The target is the bifunctional transcriptional activator/DNA repair enzyme AdaA from Gammaproteobacteria.

Target sequence: MTTNQKFKKLSAGRGYIADNYQVPLSLSGIAKHSNMSPYYFLRAFKDTFGETPNEFLIRLRVEKAKKMLIMENLSVSEICERVGYISLGSFSSLFLKQTGMAPTLYRRKLWALSTEAYCFPSQAIPACYAYHFLGKLAS

Starting minibinder sequence: PSQAQKVRAEIKRNFEKAYKEWKELKASGKASPKELIKAMREVLVAAVTYIDKHRFVMKLEGPLPGDEQEIKNVEAVALM

A model of the two together, with the target as the first chain:
Amino acid sequence: MTTNQKFKKLSAGRGYIADNYQVPLSLSGIAKHSNMSPYYFLRAFKDTFGETPNEFLIRLRVEKAKKMLIMENLSVSEICERVGYISLGSFSSLFLKQTGMAPTLYRRKLWALSTEAYCFPSQAIPACYAYHFLGKLAS
Amino acid sequence: PSQAQKVRAEIKRNFEKAYKEWKELKASGKASPKELIKAMREVLVAAVTYIDKHRFVMKLEGPLPGDEQEIKNVEAVALM
Repeated sequence: MTTNQKFKKLSAGRGYIADNYQVPLSLSGIAKHSNMSPYYFLRAFKDTFGETPNEFLIRLRVEKAKKMLIMENLSVSEICERVGYISLGSFSSLFLKQTGMAPTLYRRKLWALSTEAYCFPSQAIPACYAYHFLGKLAS
Repeated sequence: PSQAQKVRAEIKRNFEKAYKEWKELKASGKASPKELIKAMREVLVAAVTYIDKHRFVMKLEGPLPGDEQEIKNVEAVALM
């Protein structure tokens, strides 16, 4: 298999994850979309993209959850379901691990920032808050 | 430019676009409080996306000159 063919197959698997993150996915199911065995797919995917398929799935789901928490008036339970988690407890623990905050606190802090910017438009959000929130949320 | 440099440029453009749109909306004097808050939330989403993807690319390929300052600049713009 050529390097170009391998990359195309791995990208198909990655695209499958990106298109189906809302449902439970298994390594074997994802690997089928690359026409690779699960073990080979796992190693080749990590070597190519710098993260395992599961790490990519988690990062994508958390990214989507962050956007919904900031932009949508959906409950945390509804967001949990929409990003592909069955258990609210598992979702909340993972979100806390990935972002440093529980989902409800994350929403409250980001909504407060957006309201403060509106209410006090000539006053910057304090630099210590900005570095704390934006830096911590990125790390 | 590398793929990582292209990602950096894209996420920076997306953040700058959201921020510019919010500034224009605010400067118009015509937006409701609800519209201004929503537009600021879009800026925050773009900022979070920028920082997350920028740090991820830095983790994979190592920092480039100016990376830390770029992140600080995005954070500072969110402060106004």

All structures and binding effects described here are computed predictions, not experimental measurements.

## Round 1

R41I+M80I replaces the binder's Arg41, which lies against target Ile70 and Trp111 and hydrogen-bonds to Ser114, and its Met80, which has no steady partner. Predicted affinity is far lower, so the starting design remains the baseline. The variant cannot be placed reliably; losing arginine's reach and hydrogen bond is a plausible cause.

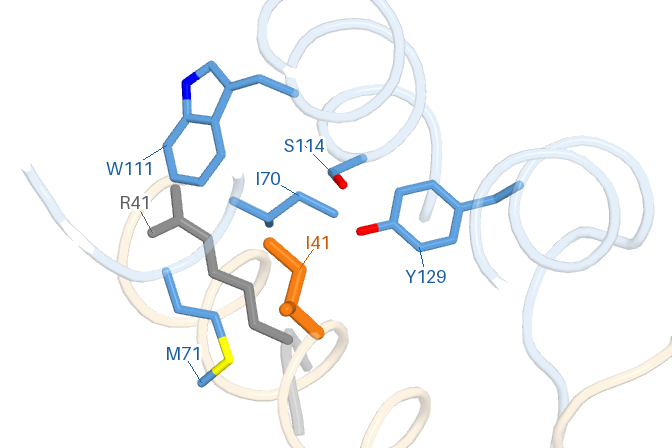
R41I is shown with the old side chain gray, the new one orange, and target residues including Ile70, Trp111 and Ser114 blue. These views use one predicted model apiece and draw its polar contacts as dashes; some don't hold up in repeat predictions, and the text doesn't count them.

## Round 2

R41Y+D52V changes Arg41 again, along with binder Asp52, the salt-bridge partner of target Lys66. The pair is predicted to impair binding severely. No dependable binding geometry emerges, and either polar residue could be the costly loss.

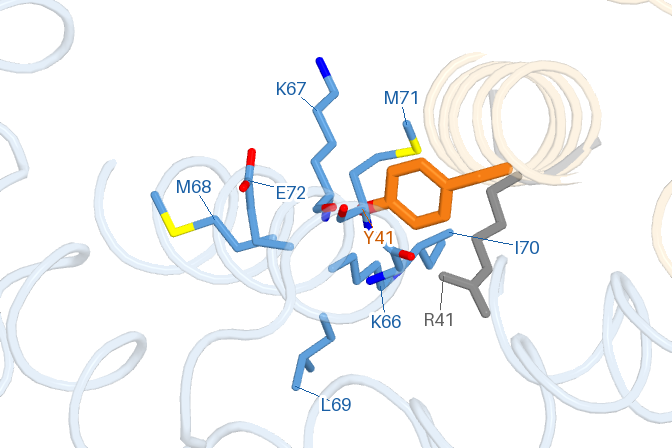
R41Y is overlaid on the baseline pose near target Lys67, Ile70 and Met71.

## Round 3

L44S+D52A alters the same aspartate and binder Leu44, which rests on target Leu110 and Ser114. Predicted affinity is much lower. The complex is uncertain, but these small side chains probably give up both nonpolar packing and the salt bridge.

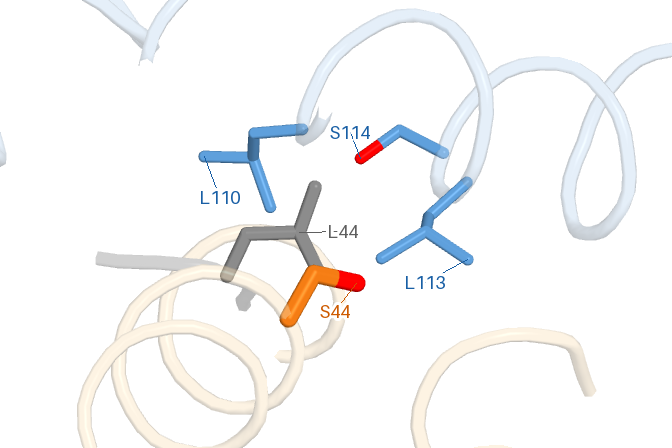
L44S appears with target Leu110, Leu113 and Ser114.

## Round 4

K53R+E75A changes binder residues in helices 2 and 3 that lack steady target contacts. It is predicted to improve binding and becomes the baseline. The binder shifts, bringing its Leu79 onto target Leu113. That packing may outweigh placing Arg53 near the target's like-charged Arg14 and Arg59.

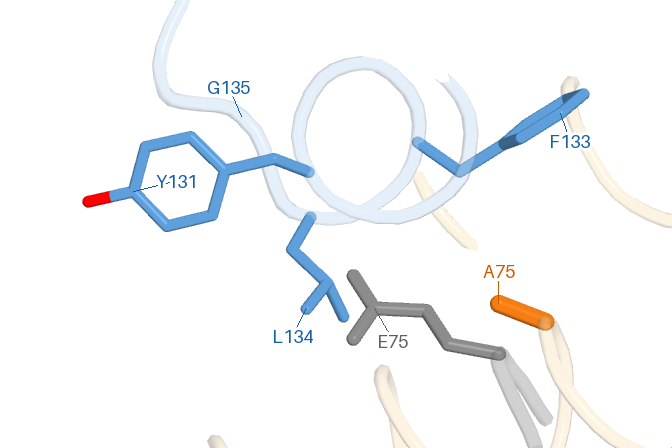
E75A is shown near target Tyr131, Phe133 and Leu134.

## Round 5

R55L+L79F replaces binder Arg55, which grazes target Gly135, and Leu79, which meets target Leu113 and Ile125. Predicted affinity is lower. Leu55 reaches target Leu137 and Ala138, and Phe79 contacts target Leu113, Ala124 and Ala130. These reasonable nonpolar contacts do not explain the decline.

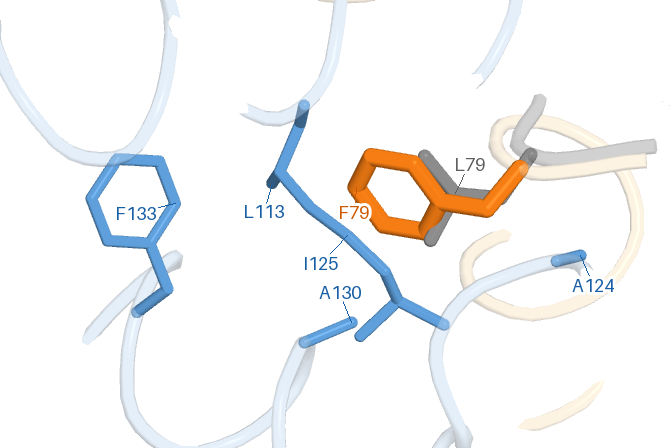
L79F appears with target Leu113, Ala124 and Ala130.

## Round 6

In L44W+I71M, the binder's Leu44 starts against target Leu110 and Ser114, while its Ile71 has no steady partner. The result is a far lower predicted affinity. Trp44 adds target Leu113 and Met71 brushes target Tyr131, but binder Leu79 and Lys26 lose target Leu113 and Pro121, respectively. The bulky indole may displace neighboring packing.

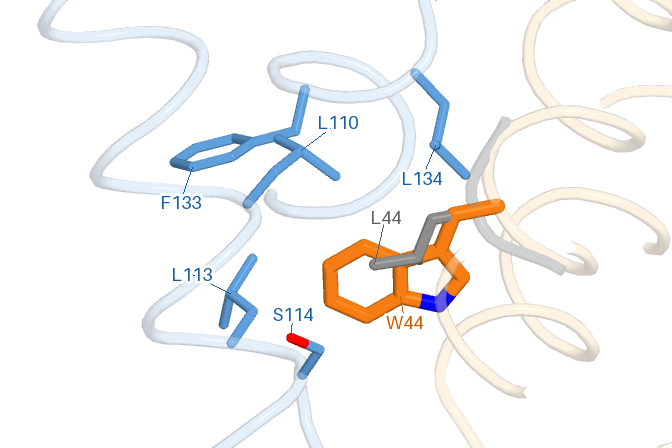
L44W is shown among target Leu110, Leu113 and Ser114.

## Round 7

R55L+A75Q revisits binder Arg55, beside target Gly135, and changes Ala75, which lacks a regular contact. This is predicted to impair binding. In a shifted pose, Leu55 has no steady partner and Gln75 only skims target Phe133. Both R55L variants suggest that arginine is preferable, though neither isolates it.

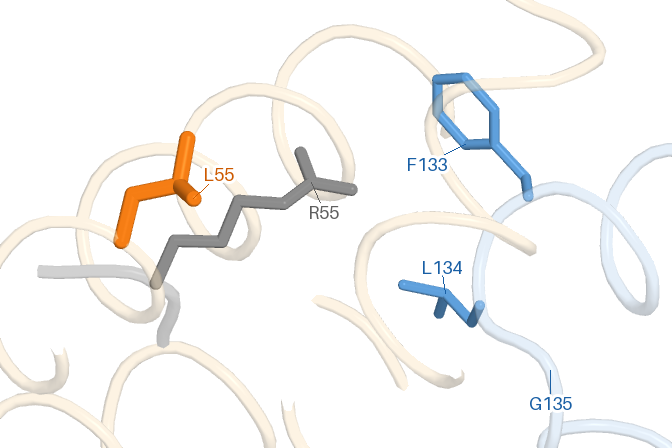
R55L appears near target Phe133, Leu134 and Gly135.

## Round 8

K38R+L60Y changes binder Lys38, lightly touching target Met71, and Leu60, lying on target Gly50. Predicted affinity is lower. Arg38 packs against Met71 and hydrogen-bonds to its backbone, while Tyr60 stays on Gly50, so the contacts offer no clear reason.

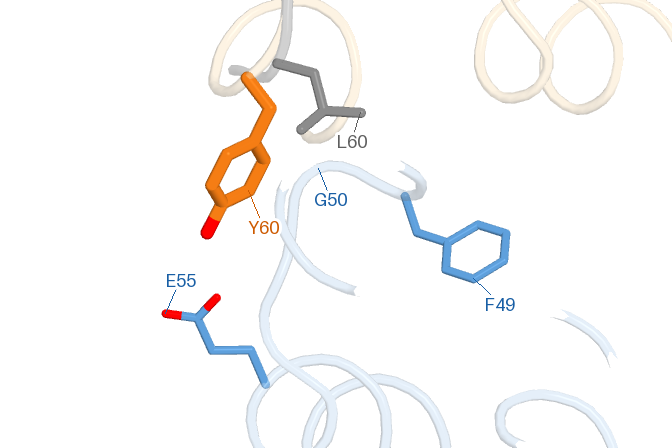
L60Y is shown with target Phe49, Gly50 and Glu55.

## Round 9

M40K+A78M replaces binder Met40, which contacts target Ser114 and Ala117, and Ala78, which has no steady partner. Predicted affinity is higher, and both substitutions carry forward. Lys40 keeps the Ser114 contact and hydrogen-bonds to the target's Leu113 backbone, while Met78 grazes target Leu110, Leu113 and Leu134. The binder moves off target Tyr118 and Pro121 and sets its Ile37 on target Thr115. Lysine may suit this site because its long chain can pack while its amine reaches a carbonyl.

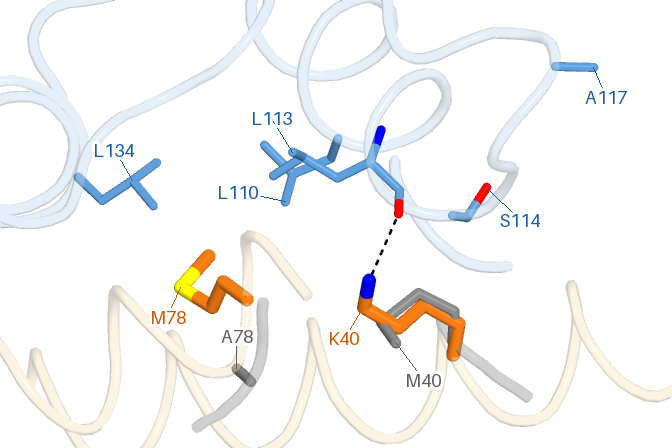
M40K+A78M appears with target Leu110, Leu113, Ser114 and Leu134.

## Round 10

V7D+L60I changes binder Val7, unengaged in helix 1, and Leu60, on target Gly50. The pair is predicted to improve binding and joins the baseline. Asp7 forms a salt bridge with target Arg14, and binder Gln3 and Leu79 gain target Phe49 and Ala130, respectively. Since Ile60 simply retains Gly50, the new charge pair is the likelier contributor.

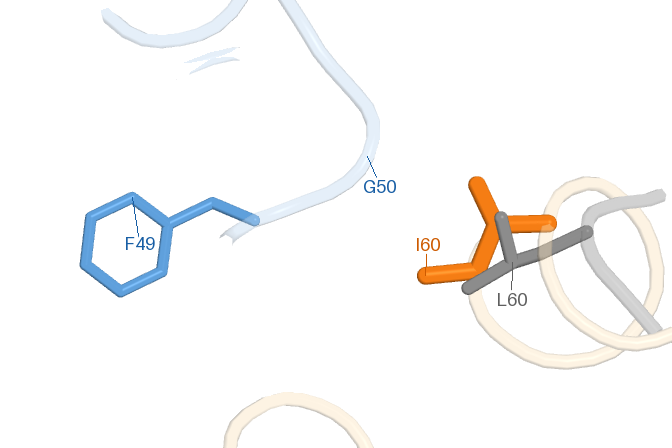
L60I is shown beside target Phe49 and Gly50.

## Round 11

K38G+M78F alters two glancing contacts: binder Lys38 with target Met71, and Met78 with target Leu110 and Leu113. Predicted affinity is far lower. Gly38 still grazes Met71, but Phe78 finds no steady partner. The binder repositions, losing the Asp7 salt bridge and its Gln3 and Ile60 packing. New contacts, including a bridge from Asp67 to target Lys66, apparently cannot compensate. Glycine may also loosen helix 2.

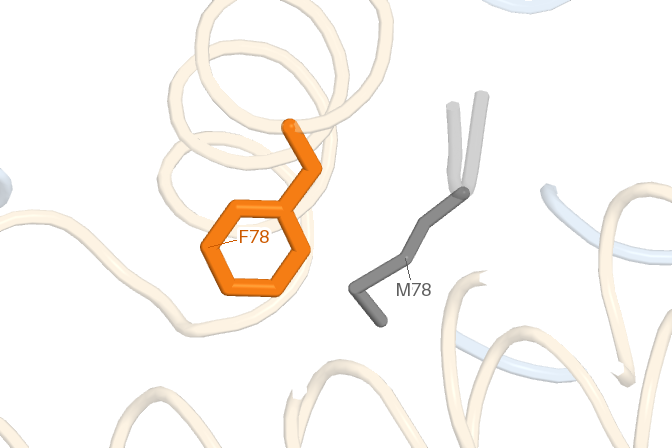
M78F is shown with the old binder overlaid on the new pose and no target residue close enough to draw.

## Round 12

D52Y+I71M replaces binder Asp52, paired with target Lys66, and the unengaged Ile71. It is predicted to impair binding greatly. As with the other Asp52 replacements, no trustworthy pose results. This points to a need for the carboxylate, although each variant carries a second substitution.

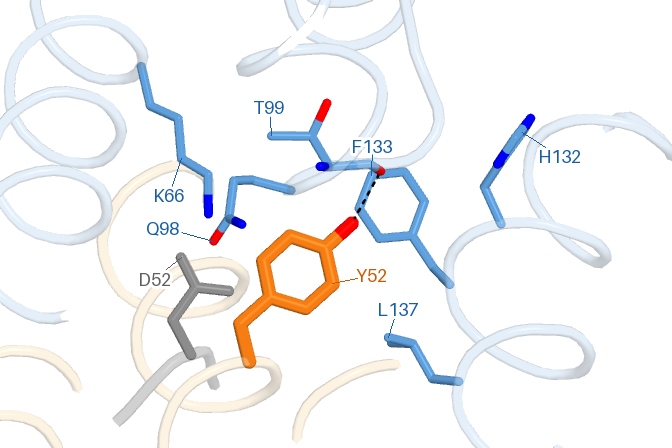
D52Y appears with target residues including Lys66, His132 and Phe133.

## Round 13

P1M+A75E changes binder Pro1, which has no steady contact, and Ala75, just touching target Leu134. Predicted affinity is essentially unchanged, and the baseline stays. Neither new residue engages the target, suggesting that removing Glu75 may not have driven round 4.

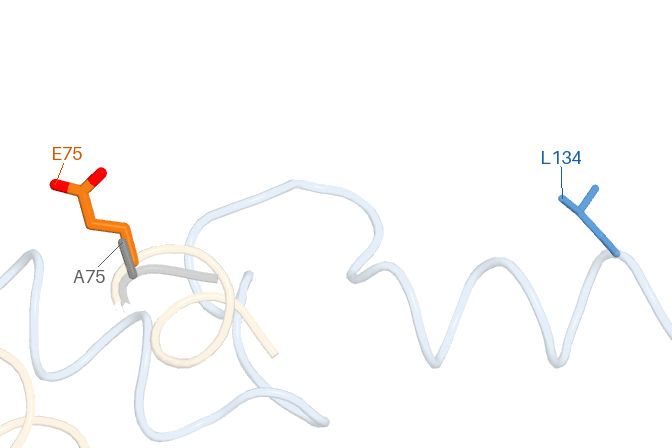
A75E is shown near target Leu134.

## Round 14

I11G+F56Q replaces binder Ile11, without a target partner, and Phe56, which lies against target Glu51. Predicted affinity is higher, making this the baseline. Gly11 remains unengaged, while Gln56 hydrogen-bonds to Glu51 and leans on target Arg59. Binder Gln3 gains target Arg14, and Arg53 no longer sits close to Arg59. An amide probably suits this charged patch better than a phenyl ring.

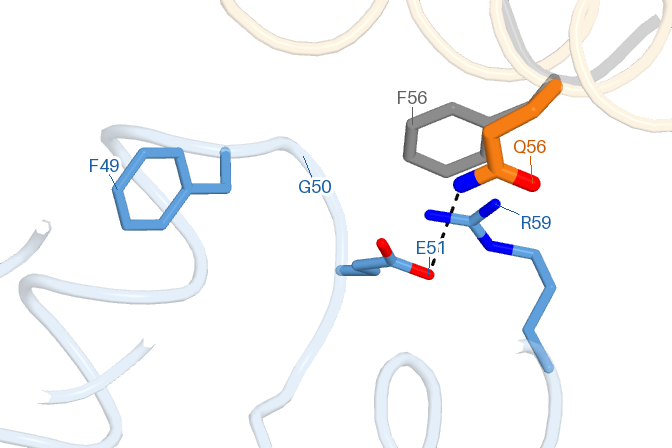
F56Q appears with target Phe49, Gly50, Glu51 and Arg59.

## Round 15

R53E+I71Y changes binder Arg53, now salt-bridged to target Glu63, and Ile71, still without a partner. The combination is predicted to impair binding sharply. Glu53 sits near Glu63, the pose moves, and binder Thr49 loses its contact with that glutamate. Tyr71 makes no steady contact, leaving charge repulsion the likelier cause.

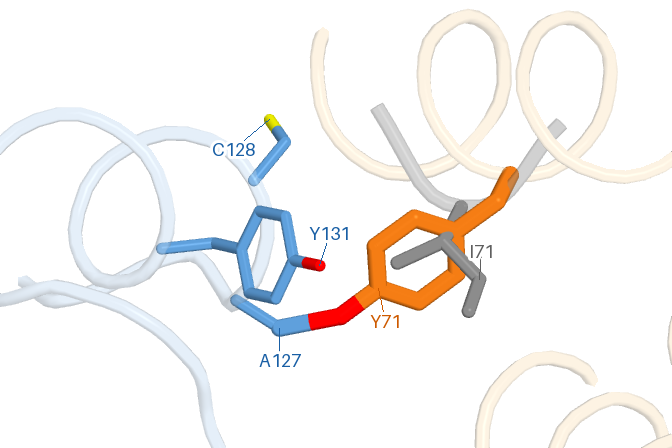
I71Y is shown near target Ala127, Cys128 and Tyr131.

## Round 16

K40L+M78W replaces binder Lys40, which engages target Ser114 and the Leu113 backbone, and Met78, now resting on target Leu134. Predicted affinity is lower. Leu40 meets target Ala117 and Tyr118, and Trp78 meets target Ala117 and Ile125. This packing may not repay the lost hydrogen bond and Leu134 contact.

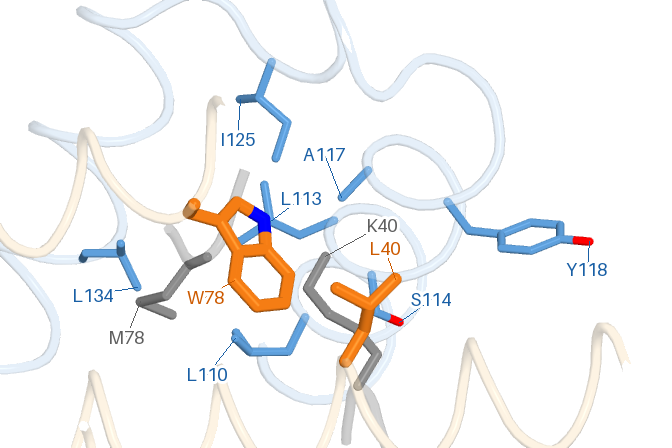
K40L+M78W appears with target Leu113, Ala117, Tyr118 and Ile125.

## Round 17

Q56H+M80E changes binder Gln56, which contacts target Glu51 and Arg59, and Met80, which brushes target Glu116 and Tyr118. With predicted affinity about the same, the baseline stands. His56 touches both earlier partners and hydrogen-bonds to Arg59 instead of Glu51, apparently an even exchange. Glu80 has no steady contact.

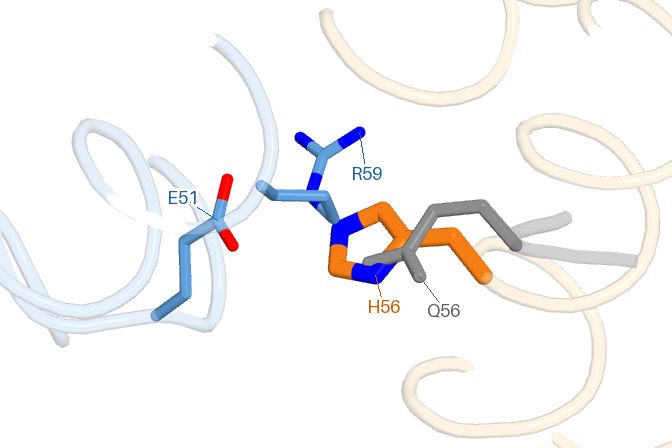
Q56H is shown with target Glu51 and Arg59.

## What the predictions favor

The best design is that of round 14, carrying V7D+I11G+M40K+K53R+F56Q+L60I+E75A+A78M. Its predicted affinity is far higher than the starting design's, and its interface is modelled with confidence.

Final sequence: PSQAQKDRAEGKRNFEKAYKEWKELKASGKASPKELIKAKREVLVAAVTYIDRHRQVMKIEGPLPGDEQEIKNVAAVMLM

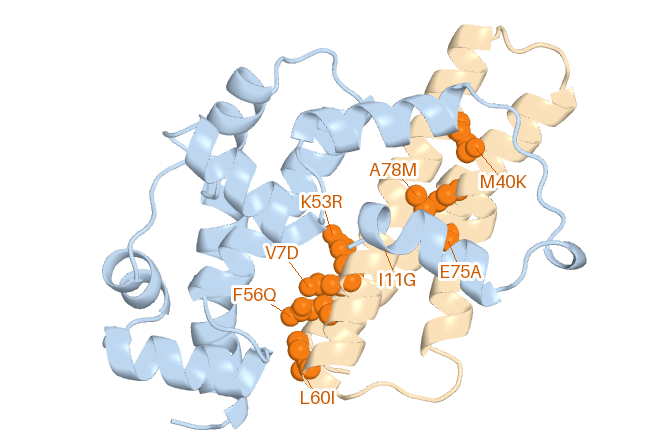
The final complex shows the target in pale blue and the binder in pale orange, with side chains that differ from the start as orange spheres.

Because substitutions come in pairs, preferences at single positions are inferences. Binder helix 2 carries most of the interface. The predictions favor arginine at 41, reaching target Ile70, Trp111 and Ser114, and a medium-sized nonpolar residue at 44, against target Leu110 and Leu113. They also favor a hydrogen-bond donor at 40 for the target's Leu113 backbone, and glutamine or histidine at 56 for target Glu51 and Arg59.

Complementary charges complete the pattern: binder Asp52 with target Lys66, Arg53 with target Glu63, and Asp7 with target Arg14. On helix 3, the nonpolar Ala75 and Met78 cover target Leu134, and Leu79 meets target Phe120.

The predictions disfavor removing Arg41, Asp52 or Arg55, reversing the charge at 53, and placing bulky aromatics at binder positions 44, 60, 78 or 79, even where those rings add contacts.